# Tuning a nanobody against a NUDIX hydrolase

The target is a NUDIX hydrolase from Kangiellaceae: MSTMITLEQIQQALDAADEITPRTAKLRPSAVLVPLIQKANGLHILLTQRSEHLRHHAGQISFPGGSMDDTDNDLVHTALRETEEEVGIPQTDIEVLGKLPLQPTGSGFLIQPVVGILPDNVELVLCQDEVSSAFEAPLDFMFNPDNQIHSYREYGGKNYSIYSIPYDGWNIWGATANIIVKFSQLINHSAYIDKL

The starting nanobody binder, numbered sequentially rather than by an antibody scheme: EVQLVESGGGVVQPGGSLRLSCAASGFNLDKYFMSWVRQAPGKGPEWVSSIMEFLGVRLYADSVKGRFTISRDNSKNTLYLQMNSLRPEDTALYYCARDRLGRRTLGDDYSSQGTLVTVSS

Predicted starting complex, target first:
């Protein structure tokens, strides 16, 4: 790894992307925040462990987020609102850099990932009903393809990529891993074209 | 063996249109970022546009946004560049390239020929 990933590179890549709308019938709108923290040793990403009490995906590693509700003006607002509720970060403390492409799920949701910067001195207040723990992972670890375990699964006559990222005893998988992998591929390609 | 073969270039007046094709063999297009790159006489290479199915994105250089459209046909394993509203500064040799995601190797999988686009009155 010759160069740390920078916020400027991320901003440039997000600004350049023109999303191809996925074919989605009747998926329910949802959003997650992809929360970045600048540390002395590089960017980190905040992840949460879902409470064991939740109806869906109990105990899984995820980004803060949830379903769009009637109070939300857009999916960016959904991501910020759910983050404040789950981990206690005021919406006004989050600087939004942009959006990643929509992520369909097998669970009936269409996820809008929203990339944001957190304050480096942020104090979390976890909503114990929704989040049992939170941790920060180095972005260069998560973006390293050698740490991203890839397989295929057939469903409904189509093949789908499945990713898993083991980290520090956690296993990040499903839509959360897919979002991280897609983010890494966008950034790695942006760095490639800058060197042309 | 990986091969990329470009076609569709030619001479066109300002304001005209051309559609470039890049036929790929030896790999599946939709697993990689695929790019169009151009090189004007006496200048270095300039990235034009990229596409990757897995990400669901198209990327465009500012100089071509709104005028060029990248696309592909997976049944023919072919990449396209629709170029509209062409300008003299679009004159260049155009070639397609494959990004080997995560390896950070520059430009290794490309056609040696390219296809020439000349925009002049």

All structures and effects on binding here are computed, not measured.

## Round 1

Q: Is S50N/G107K favourable or unfavourable for binding?

A: Strongly unfavourable, the prediction says. The binder's Ser50 hydrogen-bonds to and rests against His189 on a target helix, while its Gly107 grazes the target's Tyr192. The variant finds no reliable pose, perhaps because one or both sites lack room for a larger residue.

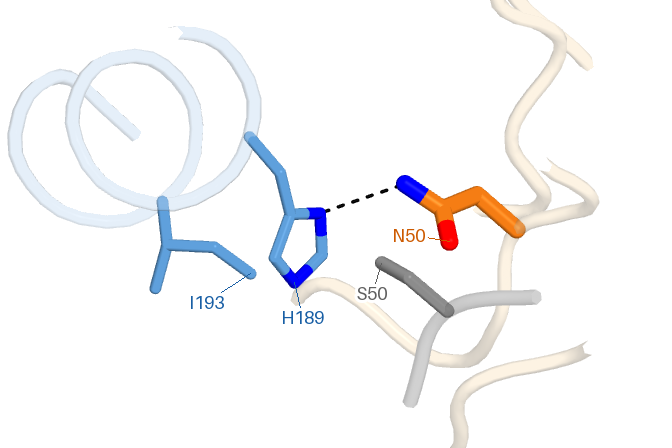
S50N beside target His189 and Ile193, with the old side chain gray, the new one orange and target residues blue. In every panel, a dashed line is a polar contact in that particular model; only those that persist from model to model count as bonds in the text.

## Round 2

Q: Is F54R/R58L/L101V expected to keep, gain or lose binding?

A: Likely to keep it, so the start remains the running best. The binder gives up Phe54's packing against target Tyr163, Val181, Lys182 and Gln185, but its Val101 still meets Gln185. Its Leu58 retains the packing on target Ile20 and the backbone hydrogen bond to Asp18, a bond that needs no particular side chain.

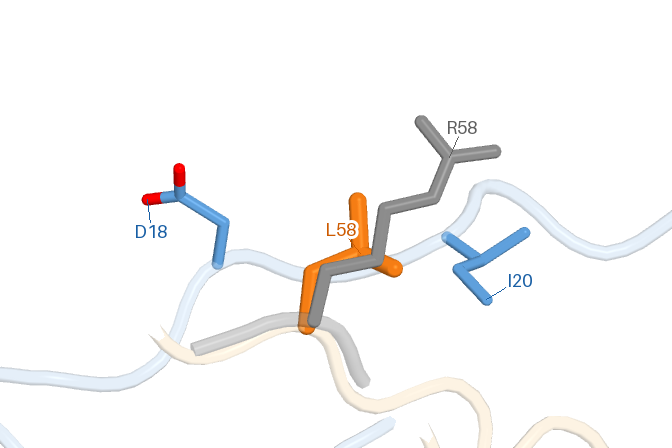
R58L beside target Asp18 and Ile20.

## Round 3

Q: True or false: F33H/S50Q/V57N would boost affinity.

A: False; predicted affinity falls steeply. The binder's Phe33 and Ser50 sit against target His189, and its Val57 against target Ala17 and Pro101. No convincing pose remains. Making hydrophobic contacts polar could be responsible, as could lengthening the serine.

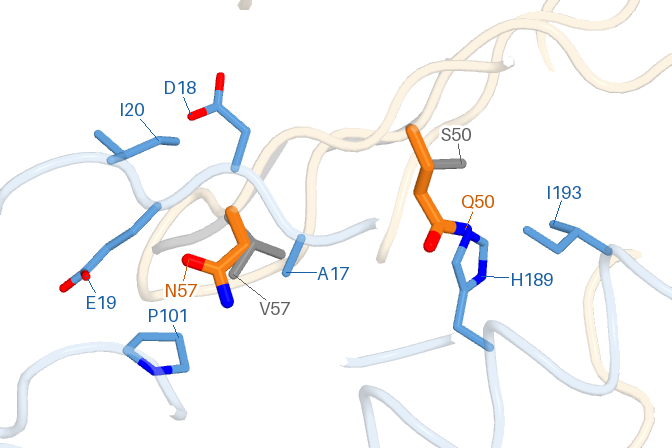
V57N and S50Q laid onto the earlier pose, near target Ala17, Pro101, His189 and Ile193.

## Round 4

Q: Up, down or flat: how does R58F/G107F affect binding?

A: Far down, in the model. The binder's Arg58 lies along the target loop at Asp18 and Ile20, and the variant cannot be placed confidently. Position 58 has already tolerated leucine, so suspicion leans toward replacing Gly107, though either new ring might crowd the interface.

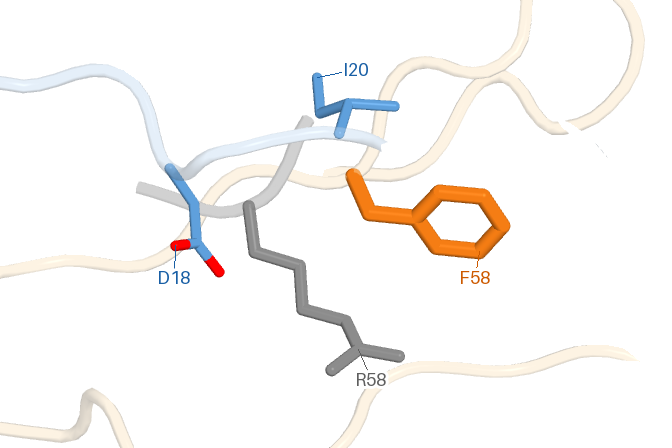
R58F beside target Asp18 and Ile20.

## Round 5

Q: Is T105K/L106G favourable or unfavourable?

A: Favourable for predicted binding, and it becomes the running best. Both positions, in the binder's third binding loop, lose contact with target Tyr192. Elsewhere, binder Arg104 gains a salt bridge to target Asp146, and binder Lys31 a hydrogen bond to target Tyr152. Glycine's flexibility may let the loop settle differently, but neither swap is tested alone.

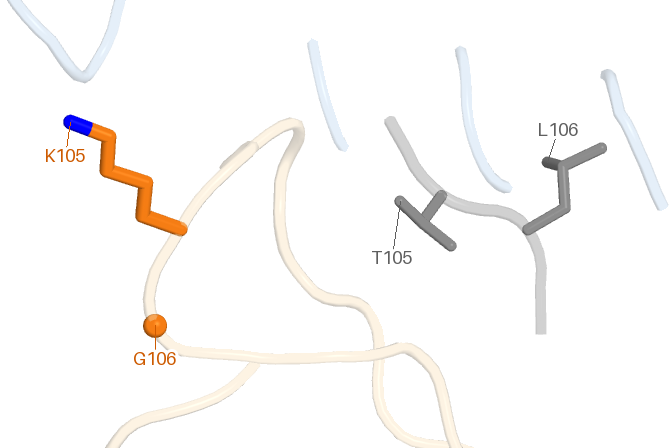
L106G and T105K, with the old binder laid onto the new pose and no target residue close enough to draw.

## Round 6

Q: Should L55R/V57N keep, gain or lose binding?

A: Likely to lose a great deal. The binder's Leu55 lies against Lys182, Gln185 and Leu186 on the target helix, and its Val57 against target Pro101. The variant has no dependable pose, suggesting that this patch prefers nonpolar partners.

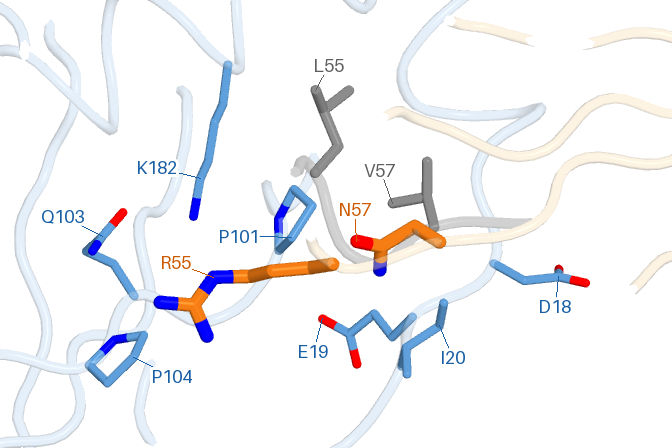
L55R and V57N laid onto the earlier pose, near target Ile20, Pro101 and Lys182.

## Round 7

Q: True or false: V57S/L59F would raise affinity.

A: False; modelled affinity goes down. The binder's Ser57 lets go of target Pro101, and its Phe59 keeps target Leu186 but loses Ala17. Packing on target Gln185 and His189 also thins. Serine may be too small and polar here, or the ring a poorer fit than leucine.

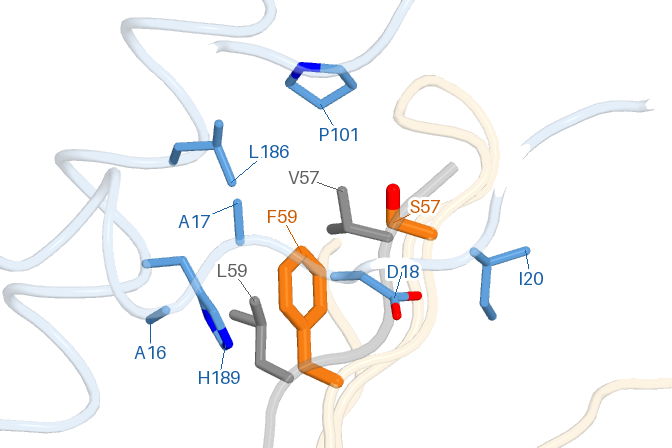
L59F and V57S near target Ala17, Pro101 and Leu186.

## Round 8

Q: Does M52S/F54E send binding up, down or leave it flat?

A: Up, by prediction, giving a new running best. The binder's Phe54 packs against target Tyr163, Val181 and Lys182, whereas Glu54 only brushes Ser161 and Lys182. Binder position 52 shifts its light touch from target Gln185 to Ile20, and the salt bridge to target Asp146 disappears. Glutamate may suit the nearby lysine's charge, but the contacts do not explain the gain.

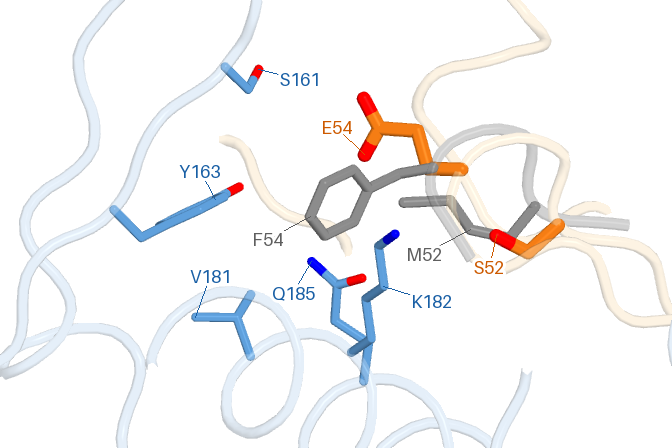
F54E and M52S near target Ser161, Tyr163, Lys182 and Gln185.

## Round 9

Q: Is K31E/L55I/D108F favourable or unfavourable for binding?

A: Favourable, as computed, and all three swaps carry forward. The binder's Asp108 has no stable partner, but Phe108 packs against target Tyr192 and Leu196. Covering that hydrophobic surface plausibly helps, although no swap is isolated. The binder's Ile55 drops target Leu186, its Glu31 leaves target Tyr152, and its Arg58 gains a salt bridge to target Asp18.

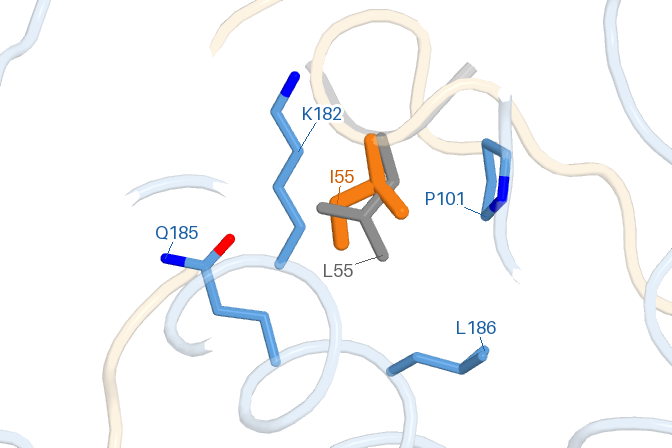
L55I among target Pro101, Lys182, Gln185 and Leu186.

## Round 10

Q: Is F33Y/G56R expected to keep, gain or lose binding?

A: Likely to lose it, by a wide margin. The binder's Gly56 makes a backbone hydrogen bond to target Ile20, whereas Arg56 merely skims Glu19. That bond may need a backbone shape that favours glycine. Meanwhile, the binder's Tyr33 keeps target His189 but trades Leu186 for Gln185, so either swap could contribute.

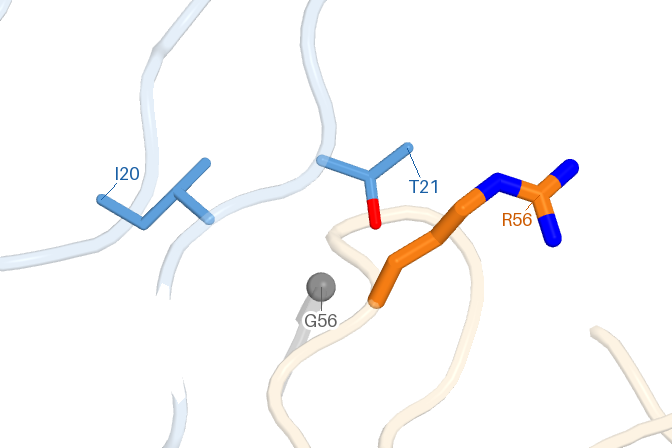
G56R beside target Ile20 and Thr21.

## Round 11

Q: True or false: I55G/G102I would boost affinity.

A: False; computed affinity drops sharply, and no trustworthy pose emerges. Gly55 removes the binder side chain that meets target Lys182 and Gln185, while Ile102 adds bulk where the binder just reaches target Pro145. Lost packing and crowding are both plausible causes.

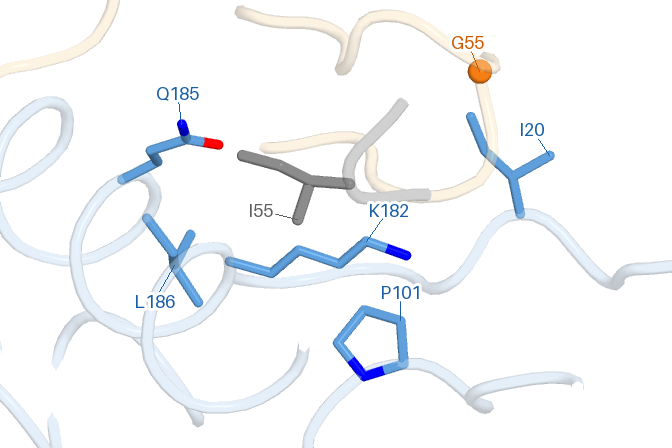
I55G laid onto the earlier pose, near target Lys182, Gln185 and Leu186.

## Round 12

Q: Up, down or flat: what does E54Q/I55L do to binding?

A: Flat, in the prediction, so neither swap is kept. The binder's Gln54 brushes the same residues as glutamate, suggesting that the charge is dispensable. Its Leu55 regains target Leu186, and new hydrogen bonds reach the target backbone at Asp15 and Ala16, but the salt bridge to target Asp18 goes.

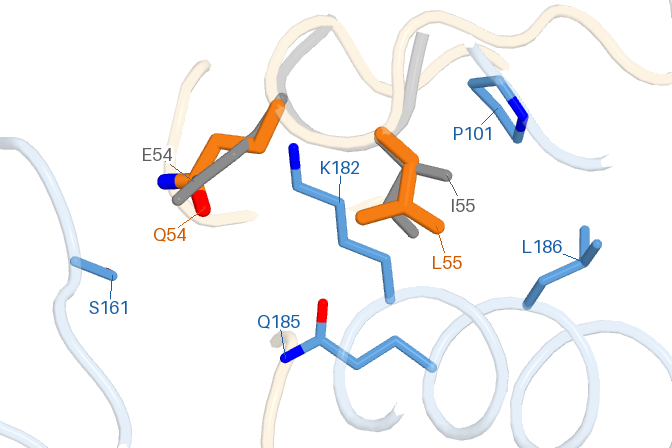
I55L and E54Q near target Ser161, Lys182, Gln185 and Leu186.

## Round 13

Q: Is F33Y/I55L favourable or unfavourable?

A: Strongly unfavourable for modelled binding. The binder's Tyr33 holds target His189 but loses Leu186, which its Leu55 now reaches, and its Val37 leaves target Leu196. Since round 12 tolerates Leu55, tyrosine is the likelier cause: its hydroxyl may fit poorly in a snug, nonpolar site.

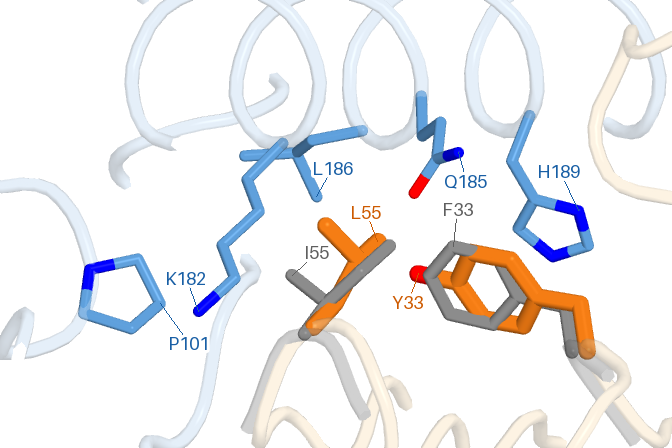
I55L and F33Y near target Lys182, Leu186 and His189.

## Round 14

Q: True or false: S52R/R104K/G107R would raise affinity.

A: False; expected affinity goes down. The binder's Arg52 gains a hydrogen bond to target Gln185, but its Lys104 loses arginine's bond to target Asn144. Its Ile51 and Gly56 also release target Ile20, while its Arg107 still only grazes target Tyr192. The losses seem to outweigh the gains.

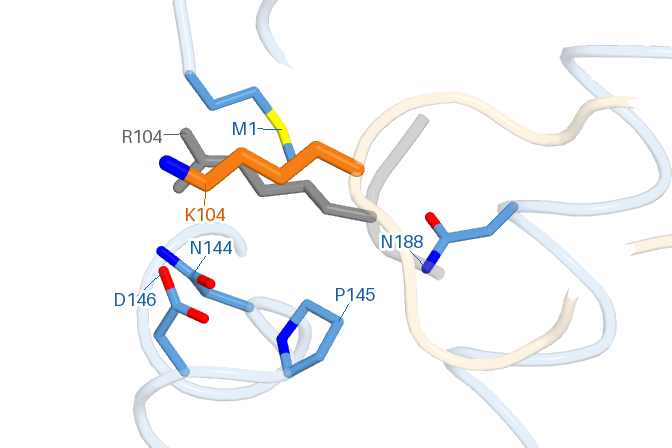
R104K near target Asn144, Pro145 and Asp146.

## Round 15

Q: Should I55M/R104K keep, gain or lose binding?

A: Likely to lose heavily. The binder's Met55 adds packing on target Leu186, yet its Lys104 again misses target Asn144 and its Arg58 loses the salt bridge to target Asp18. Lysine may lack arginine's reach and hydrogen-bonding geometry, although flexible methionine could share the blame.

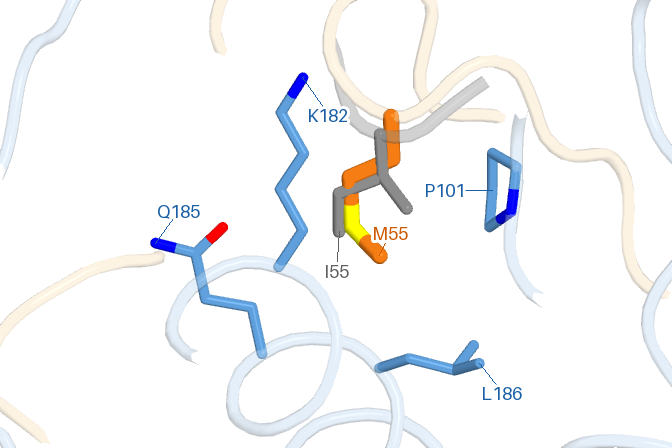
I55M among target Pro101, Lys182, Gln185 and Leu186.

## Round 16

Q: Up, down or flat: how does I55V/F108Y affect binding?

A: Far down, by prediction, with no reliable pose. Val55 shortens the binder side chain facing target Lys182 and Gln185, and Tyr108 adds a hydroxyl to the binder ring lying against target Tyr192 and Leu196. Either could spoil a close fit.

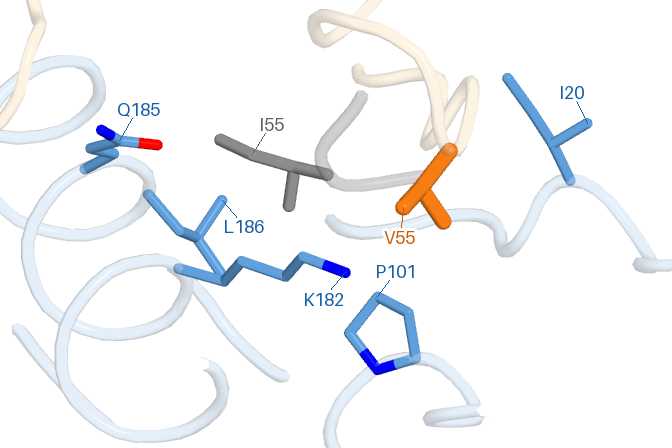
I55V laid onto the earlier pose, near target Lys182, Gln185 and Leu186.

## The best design

The round 9 design ranks highest, with a confidently modelled interface and predicted binding far better than the start's. It carries K31E/M52S/F54E/L55I/T105K/L106G/D108F.

Its sequence: EVQLVESGGGVVQPGGSLRLSCAASGFNLDEYFMSWVRQAPGKGPEWVSSISEEIGVRLYADSVKGRFTISRDNSKNTLYLQMNSLRPEDTALYYCARDRLGRRKGGFDYSSQGTLVTVSS

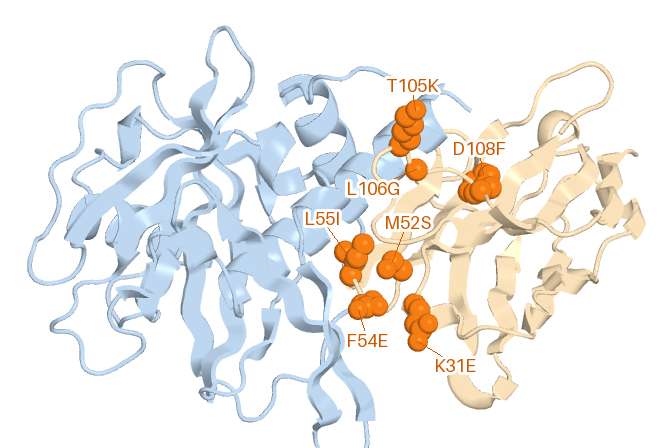
The final complex, with the target pale blue, the binder pale orange and side chains that differ from the start as orange spheres.

## What this target wants

Along the target's helical face, the predictions favour close, mostly hydrophobic packing. The binder's Phe33, Ser50 and Asp99 surround target His189, the latter two supplying hydrogen bonds. Isoleucine or leucine at binder position 55 covers target Lys182 and Gln185. Farther along, the binder's Trp47 meets target Ile193, and its Phe108 meets target Tyr192 and Leu196.

At the target loop around Asp18 and Ile20, they favour backbone pairing through the binder's Gly56 and Arg58, flanked by its nonpolar Ile51, Val57 and Leu59. Arginine appears preferable at binder position 104, reaching target Asn144, while binder position 54 accepts varied side chains.

The binder changes to avoid are tyrosine at 33 or 108, larger residues at 50, 56 or 107, polar ones at 57, and short or charged ones or methionine at 55. Every round combines swaps, so each of these preferences is an inference.